A nanobody against a bacterial cupin domain-containing protein

The starting design was a nanobody that sat on its target, a bacterial cupin domain-containing protein, mainly through CDR2, with help from neighbouring framework residues.

Target sequence: MNTDDDAHPLVLALQVDDLPEHQVAPGIVRRDLPATGWARGWLIDFAPGSRWPYVDVHETEERYYVLSGEVIEDGSRHRAGTYVVFAPGSRHRPSSETGARLIGIDLLSP

Starting nanobody: QVQLQESGGGLVQPGGSLRLSCAASGTDVKGSDMGWYRQAPGKERELVASITDYGKRAYAESVEGRFTISRDNVKNTLYLQMNSLKPEDTAMYYCRDEDSGSWGQGTQVTVSS

Predicted complex (target, then binder):
Amino acid sequence: MNTDDDAHPLVLALQVDDLPEHQVAPGIVRRDLPATGWARGWLIDFAPGSRWPYVDVHETEERYYVLSGEVIEDGSRHRAGTYVVFAPGSRHRPSSETGARLIGIDLLSP
Amino acid sequence: QVQLQESGGGLVQPGGSLRLSCAASGTDVKGSDMGWYRQAPGKERELVASITDYGKRAYAESVEGRFTISRDNVKNTLYLQMNSLKPEDTAMYYCRDEDSGSWGQGTQVTVSS
Repeated sequence: MNTDDDAHPLVLALQVDDLPEHQVAPGIVRRDLPATGWARGWLIDFAPGSRWPYVDVHETEERYYVLSGEVIEDGSRHRAGTYVVFAPGSRHRPSSETGARLIGIDLLSP
Repeated sequence: QVQLQESGGGLVQPGGSLRLSCAASGTDVKGSDMGWYRQAPGKERELVASITDYGKRAYAESVEGRFTISRDNVKNTLYLQMNSLKPEDTAMYYCRDEDSGSWGQGTQVTVSS
């Protein structure tokens, strides 16, 4: 018995290199990925020796994946291939000695 | 057109508290990225705190743990709660709508004994 399950539409596909860069601080650029009703995405590049300029406070869950290089979070080093999850209420100010590229999402509040 | 009006500044002793308000019109505070900036004499204007349209907040390291940004969507007003004030917090404080780039006129905060 087959139900109609052939409709799984693609919502979005894009080349991230085509997205505008926004400079956050010297050596740090952000690209905003298009948001959905569920999450906002971002891509961040750290140059070697750069540090996020603010303490970020997460109102919702944030997740990221280290695509290249290494990011430092409160003394812990997350090299390429690391998956990181921040719960609501967490605070952080990441840096990178080597440079890094991160892709991530912030979940939206219900 | 976006209009922003700050209030709540004043003279306060070290260790004291103030709450700044930024009343907005021509935009919805809930739907915009908003920020508080400050400028002391002879210094560059610097970001103090920001809040995104989905509620992610960011703070300058010098104020983290002491200041809290928030908003009231019914009153269409952005707030900055400033606790444990230090003389170094003395500055003109400005509200900004990051989406439009509009600034308020500022409110002075002076922390001295």

Residues are numbered sequentially along each chain, not by an antibody scheme. All structures and changes in binding were computed from predicted interfaces, not measured.

The binder's R57 and Y59 made backbone hydrogen bonds with V57 and V55 of a target strand. Just before them, the binder's K56 formed salt bridges with the target's acidic D56, E62 and D106. The binder's Y54 lay against the target's R40, D106 and L108, and the binder's D53 paired with that same R40. The target has a Y54 of its own, which met the binder's L47 and A58. In the framework, the binder's E61 and E64 paired with the target's R93 and R91. Every swap below was made in the binder.

Trial 1 combined Y54H with K56N and ranked worse than the start. The model could not place the variant reliably, so its contacts are unknown. Histidine offers a smaller ring to the target's R40 and L108, and asparagine has no charge to offer the acidic cluster. Either change could have been responsible.

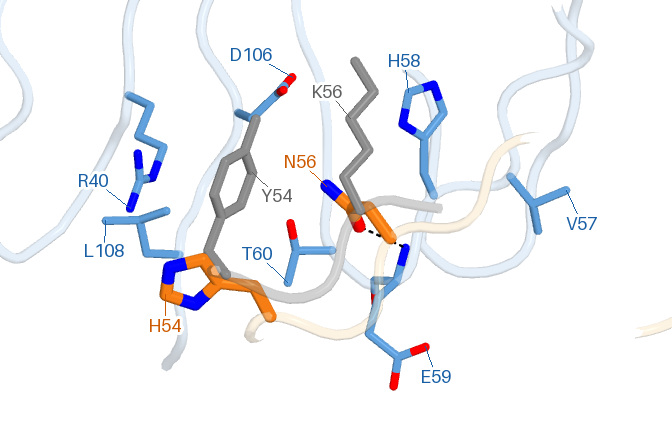
The K56N and Y54H swaps near the target's R40, H58, D106 and L108, with old side chains in gray, new ones in orange and target residues in blue. Each close-up shows one of several predicted models, with close polar atoms joined by dashes; the description keeps to bonds found in a majority of the models.

In trial 2, Y54Q alone made predicted binding far weaker, and no dependable pose emerged. The tyrosine had both rested against the target and hydrogen bonded to its D106. Glutamine can still donate a hydrogen bond, so the missing piece was probably the broad aromatic face, which suits an arginine and a leucine as neighbours.

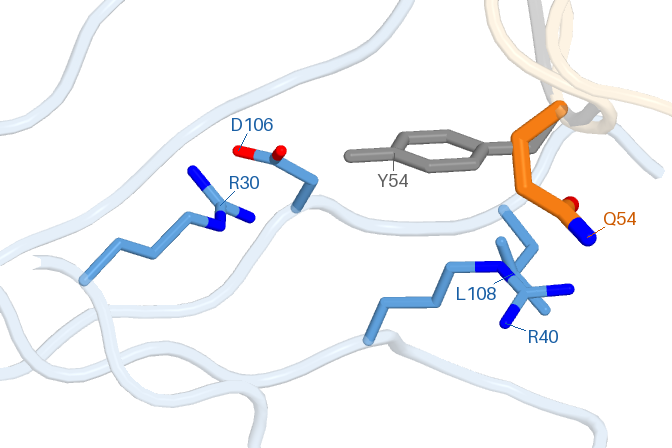
Y54Q laid onto the earlier design's pose, beside the target's R30, R40, D106 and L108.

With G55Y and R57K in trial 3, the modelled interface deteriorated sharply. The binder's G55 had only grazed the target's E59, while its R57 formed a salt bridge there. Lysine keeps the charge with less reach, and tyrosine adds bulk where the loop may need glycine's flexibility. The placement was too uncertain to tell these effects apart.

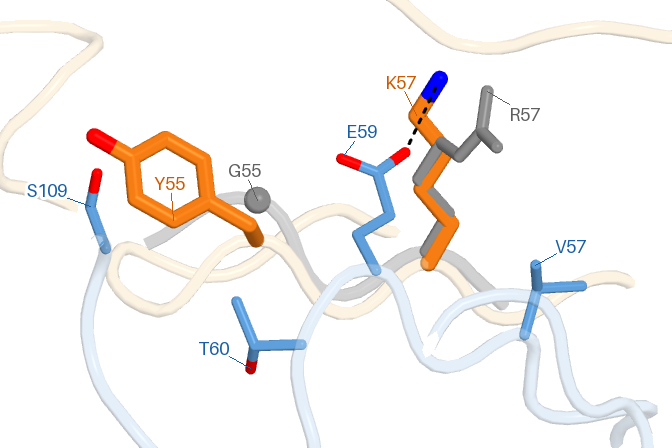
R57K and G55Y with the target's V57, E59, T60 and S109.

Trial 4 paired G55K with A58Y and ranked far worse, again without a trustworthy pose. Both swaps put large side chains in place of very small ones, next to the target's E59 and Y54 respectively. Crowding was a possible cause, but neither swap was tested alone.

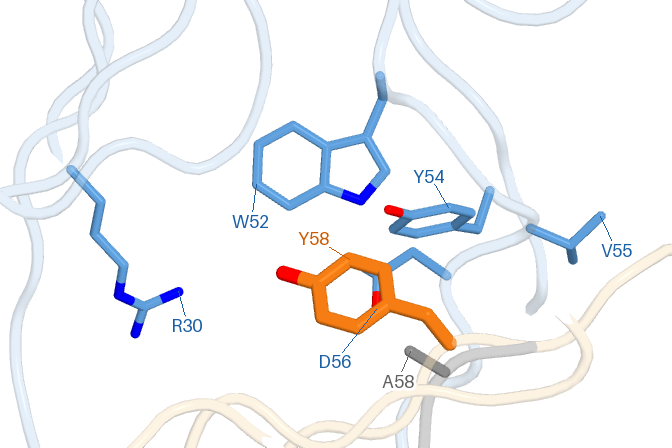
A58Y among the target's R30, W52, Y54, V55 and D56.

Y54F and A58R came together in trial 5, and the modelled interface improved. Phenylalanine gave up the hydrogen bond to the target's D106 but kept the ring against R40, D106 and L108. Arginine retained alanine's contact with the target's Y54 and reached further to form a salt bridge with the target's D56, though this put it near the like-charged R30. Both swaps were carried forward in the new running best.

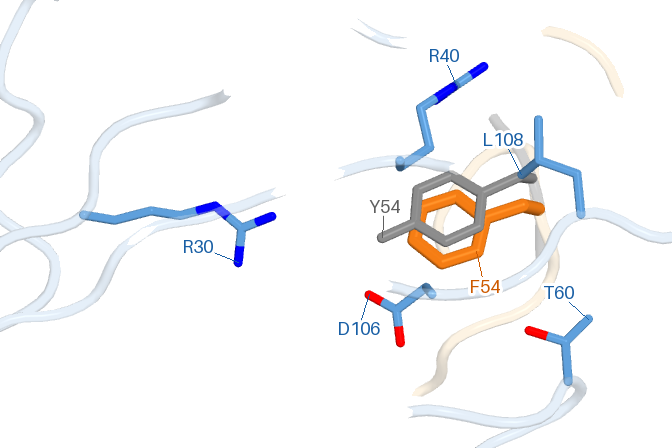
Y54F beside the target's R30, R40, T60, D106 and L108.

Trial 6 applied R58A to that design, and predicted binding became much weaker. Alanine still touched the target's Y54, but the contact and salt bridge with D56 were gone. Because this variant kept the binder's F54, it isolated the arginine's contribution and suggested that A58R had driven the previous gain. Pairing with the target's D56 apparently outweighed any repulsion from R30.

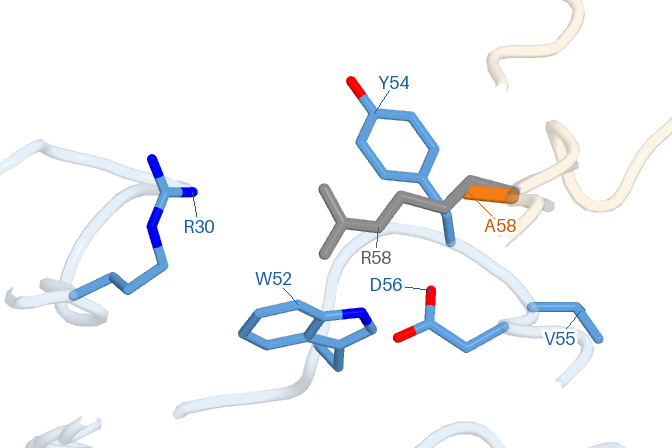
R58A with the target's R30, W52, Y54, V55 and D56.

The G55R and R58K variant of trial 7 ranked far below the running best and could not be positioned with confidence. Lysine preserved the positive charge but lacked arginine's flat guanidinium group, which may fit better between the target's Y54 and D56. The simultaneous loss of the binder's glycine left it open whether lysine alone would be tolerated.

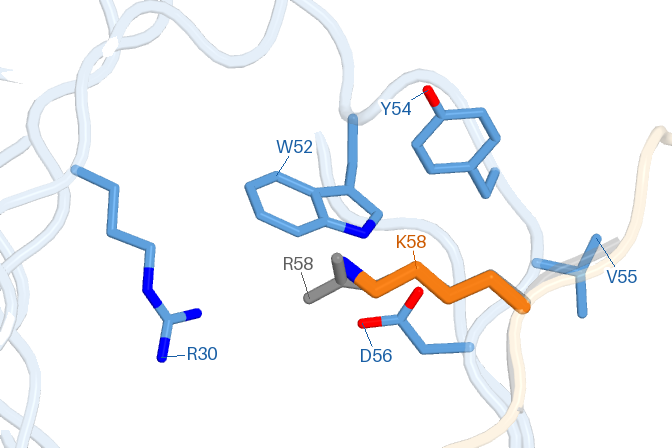
R58K near the target's R30, W52, Y54, V55 and D56.

For trial 8 the swaps were F54N and R57Q, and the modelled interface deteriorated greatly, leaving no clear pose. Asparagine removed the ring from the target's R40 and L108, much as glutamine had earlier. R57Q also removed the charge that had paired with the target's E59, so the loss could not be assigned to either position.

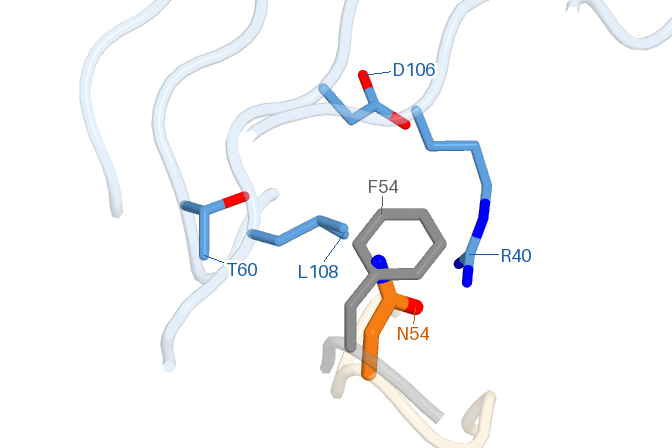
F54N beside the target's R40, T60, D106 and L108.

Trial 9, with D53Y and G55R, gave far weaker predicted binding. The new arginine did find partners, forming a salt bridge with the target's E59 and a hydrogen bond to S109. However, tyrosine lost the aspartate's salt bridge to the target's R40 and made no lasting contact, and the binder's K56 lost its bridge to the target's D56. New contacts at the edge evidently did not make up for disturbing the central charge pairs.

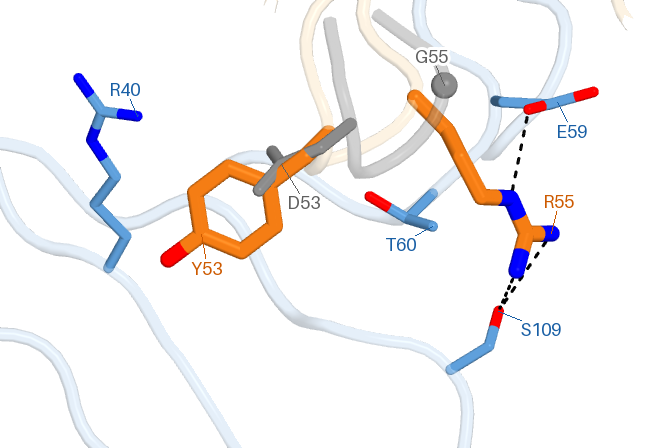
G55R and D53Y with the target's R40, E59, T60 and S109.

The single swap Y59F in trial 10 ranked better and became the running best. Like tyrosine, phenylalanine kept the backbone hydrogen bond to the target's V55 and lay against V57. Elsewhere, the binder's D33 in CDR1 gained a salt bridge with the target's R40. A less polar ring may suit the valine, or the binder may have settled slightly differently; the unchanged local contacts did not explain the gain.

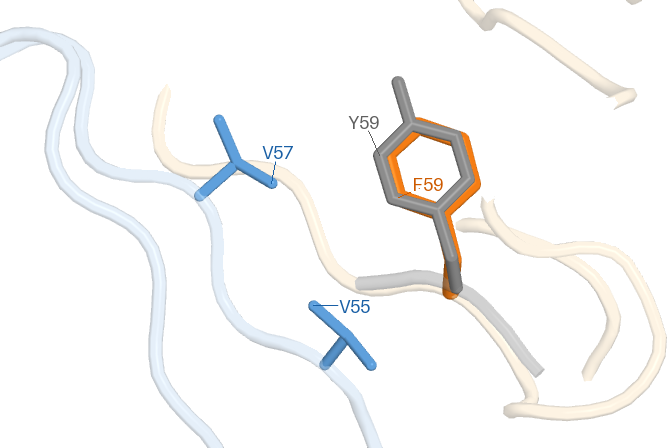
Y59F next to the target's V55 and V57.

After D53Q in trial 11, the modelled interface deteriorated markedly. Neutral glutamine only brushed the target's R40 and L108, where aspartate had made a salt bridge with R40. The binder's F54 picked up contacts with the target's A39 and L107 and a backbone hydrogen bond to T60, but these did not compensate. Together with trial 9, this pointed to a need for negative charge at position 53.

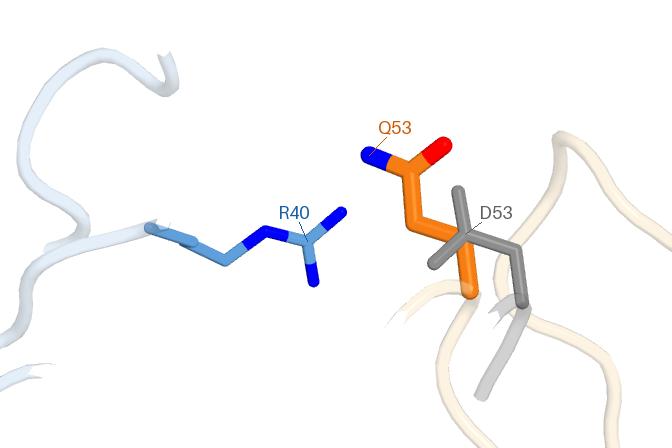
D53Q beside the target's R40.

Trial 12 introduced F54L and F59N, and the variant ranked far worse, with no convincing placement. Leucine stayed hydrophobic but offered no flat face to the target's R40, while asparagine put a small polar group beside the target's V57. Both rings went at once, so their separate costs were unknown.

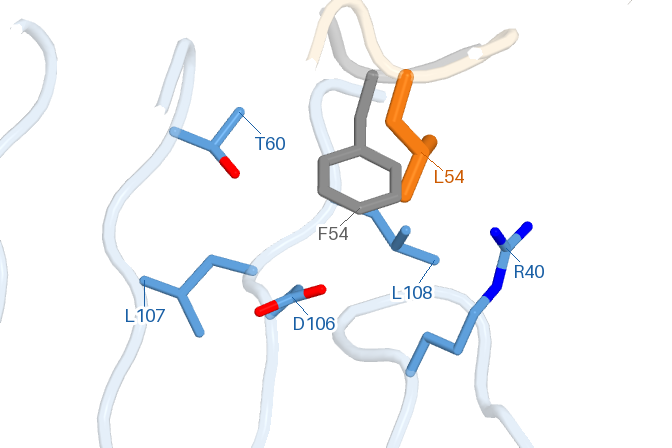
F54L among the target's R40, T60, D106, L107 and L108.

Predicted binding was much weaker with K56N on its own in trial 13. Asparagine kept contact with the target's H58 and hydrogen bonded to the backbone of E59 and T60, but the salt bridges to D56, E62 and D106 all disappeared. A short neutral amide seemed a poor substitute for a long cation among those carboxylates, which may also help explain trial 1.

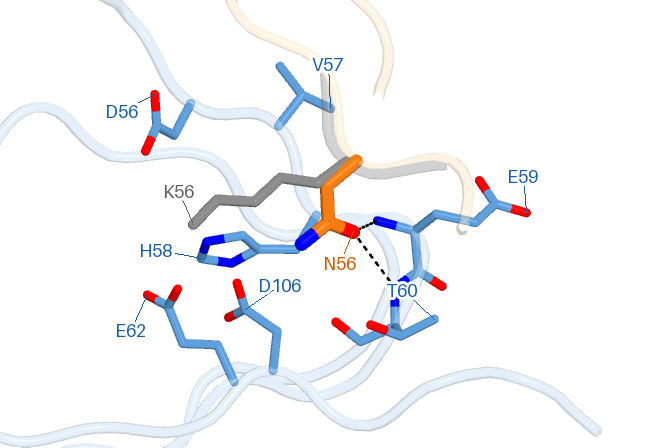
K56N with the target's D56, V57, H58, E59, T60, E62 and D106.

R57L and F59W, combined in trial 14, ranked far worse than the running best, and the pose was unresolved. The original residues both lay against the target's V57 and supplied the backbone bonds along its strand. Those bonds do not require particular side chains, but a branched leucine or a larger tryptophan might have disturbed their alignment.

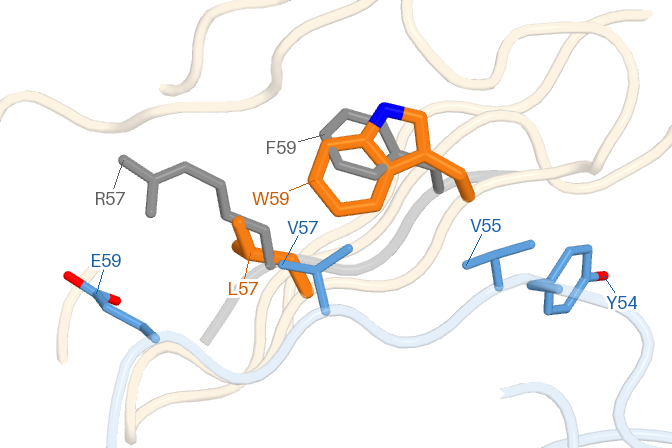
F59W and R57L near the target's Y54, V55, V57 and E59.

In trial 15, F54M with R58I made the modelled interface deteriorate severely, and the model found no reliable arrangement. Flexible methionine replaced the ring beside the target's R40. Isoleucine could not form the salt bridge with the target's D56, a loss that had already proved costly with alanine.

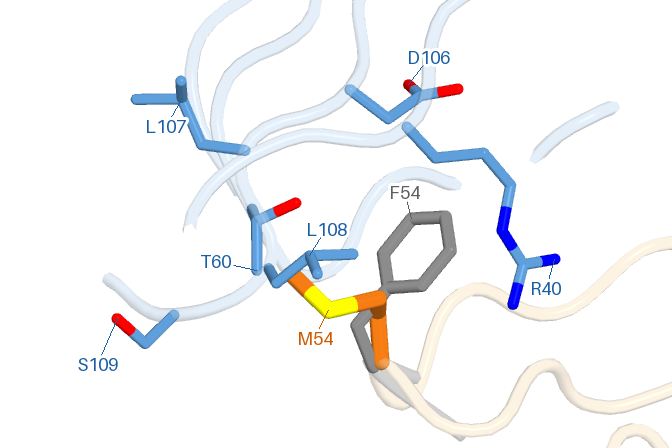
F54M laid onto the earlier design's pose, with the target's R40, D106, L107 and L108.

Trial 16 tested R58W, and predicted binding was far weaker. In the running best, the arginine lay against the target's W52 and Y54 while pairing with D56. Tryptophan might seem suited to those aromatic neighbours, but it yielded no credible pose. As with alanine, the missing charge was a likely cause, perhaps compounded here by bulk.

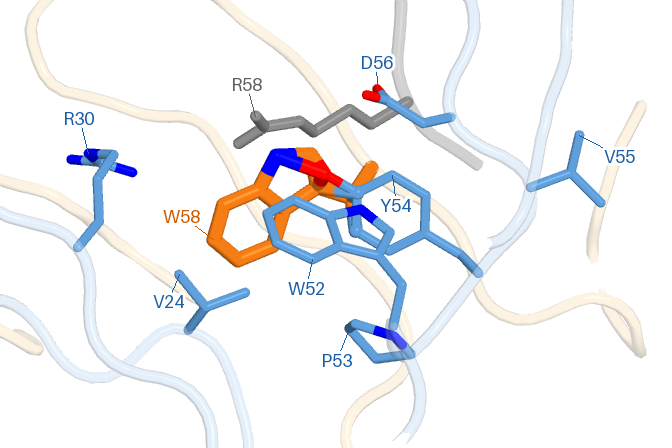
R58W among the target's R30, W52, P53, Y54, V55 and D56.

The best design overall was the one from trial 10, carrying Y54F, A58R and Y59F. It ranked far better than the start, although its predicted interface was only moderately confident.

Final sequence: QVQLQESGGGLVQPGGSLRLSCAASGTDVKGSDMGWYRQAPGKERELVASITDFGKRRFAESVEGRFTISRDNVKNTLYLQMNSLKPEDTAMYYCRDEDSGSWGQGTQVTVSS

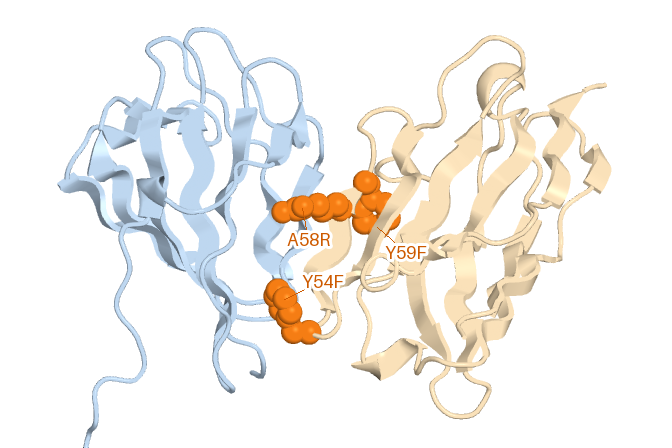
The whole final complex, with the target in pale blue, the binder in pale orange and the side chains that differ from the start as orange spheres.

For this target, the predictions favor a CDR2 that pairs its backbone with the target's V55 and V57 and matches the charges on either side. The clearest preferences in the binder were aspartate at 53 for the target's R40, lysine at 56 for its D56, E62 and D106, and arginine at 58 for its D56 and nearby aromatics. They also favor phenylalanine or tyrosine at binder position 54, against the target's R40 and L108, and phenylalanine at 59, against its V57. The binder's G55 and R57 are sensible to keep, though they were only changed alongside other residues, and its D33, L47, E61 and E64 made contacts that were never tested by a swap. The predictions argue against neutralizing positions 53, 56 or 58, replacing the six-membered ring at 54, or trading central salt bridges for extra contacts at the edge.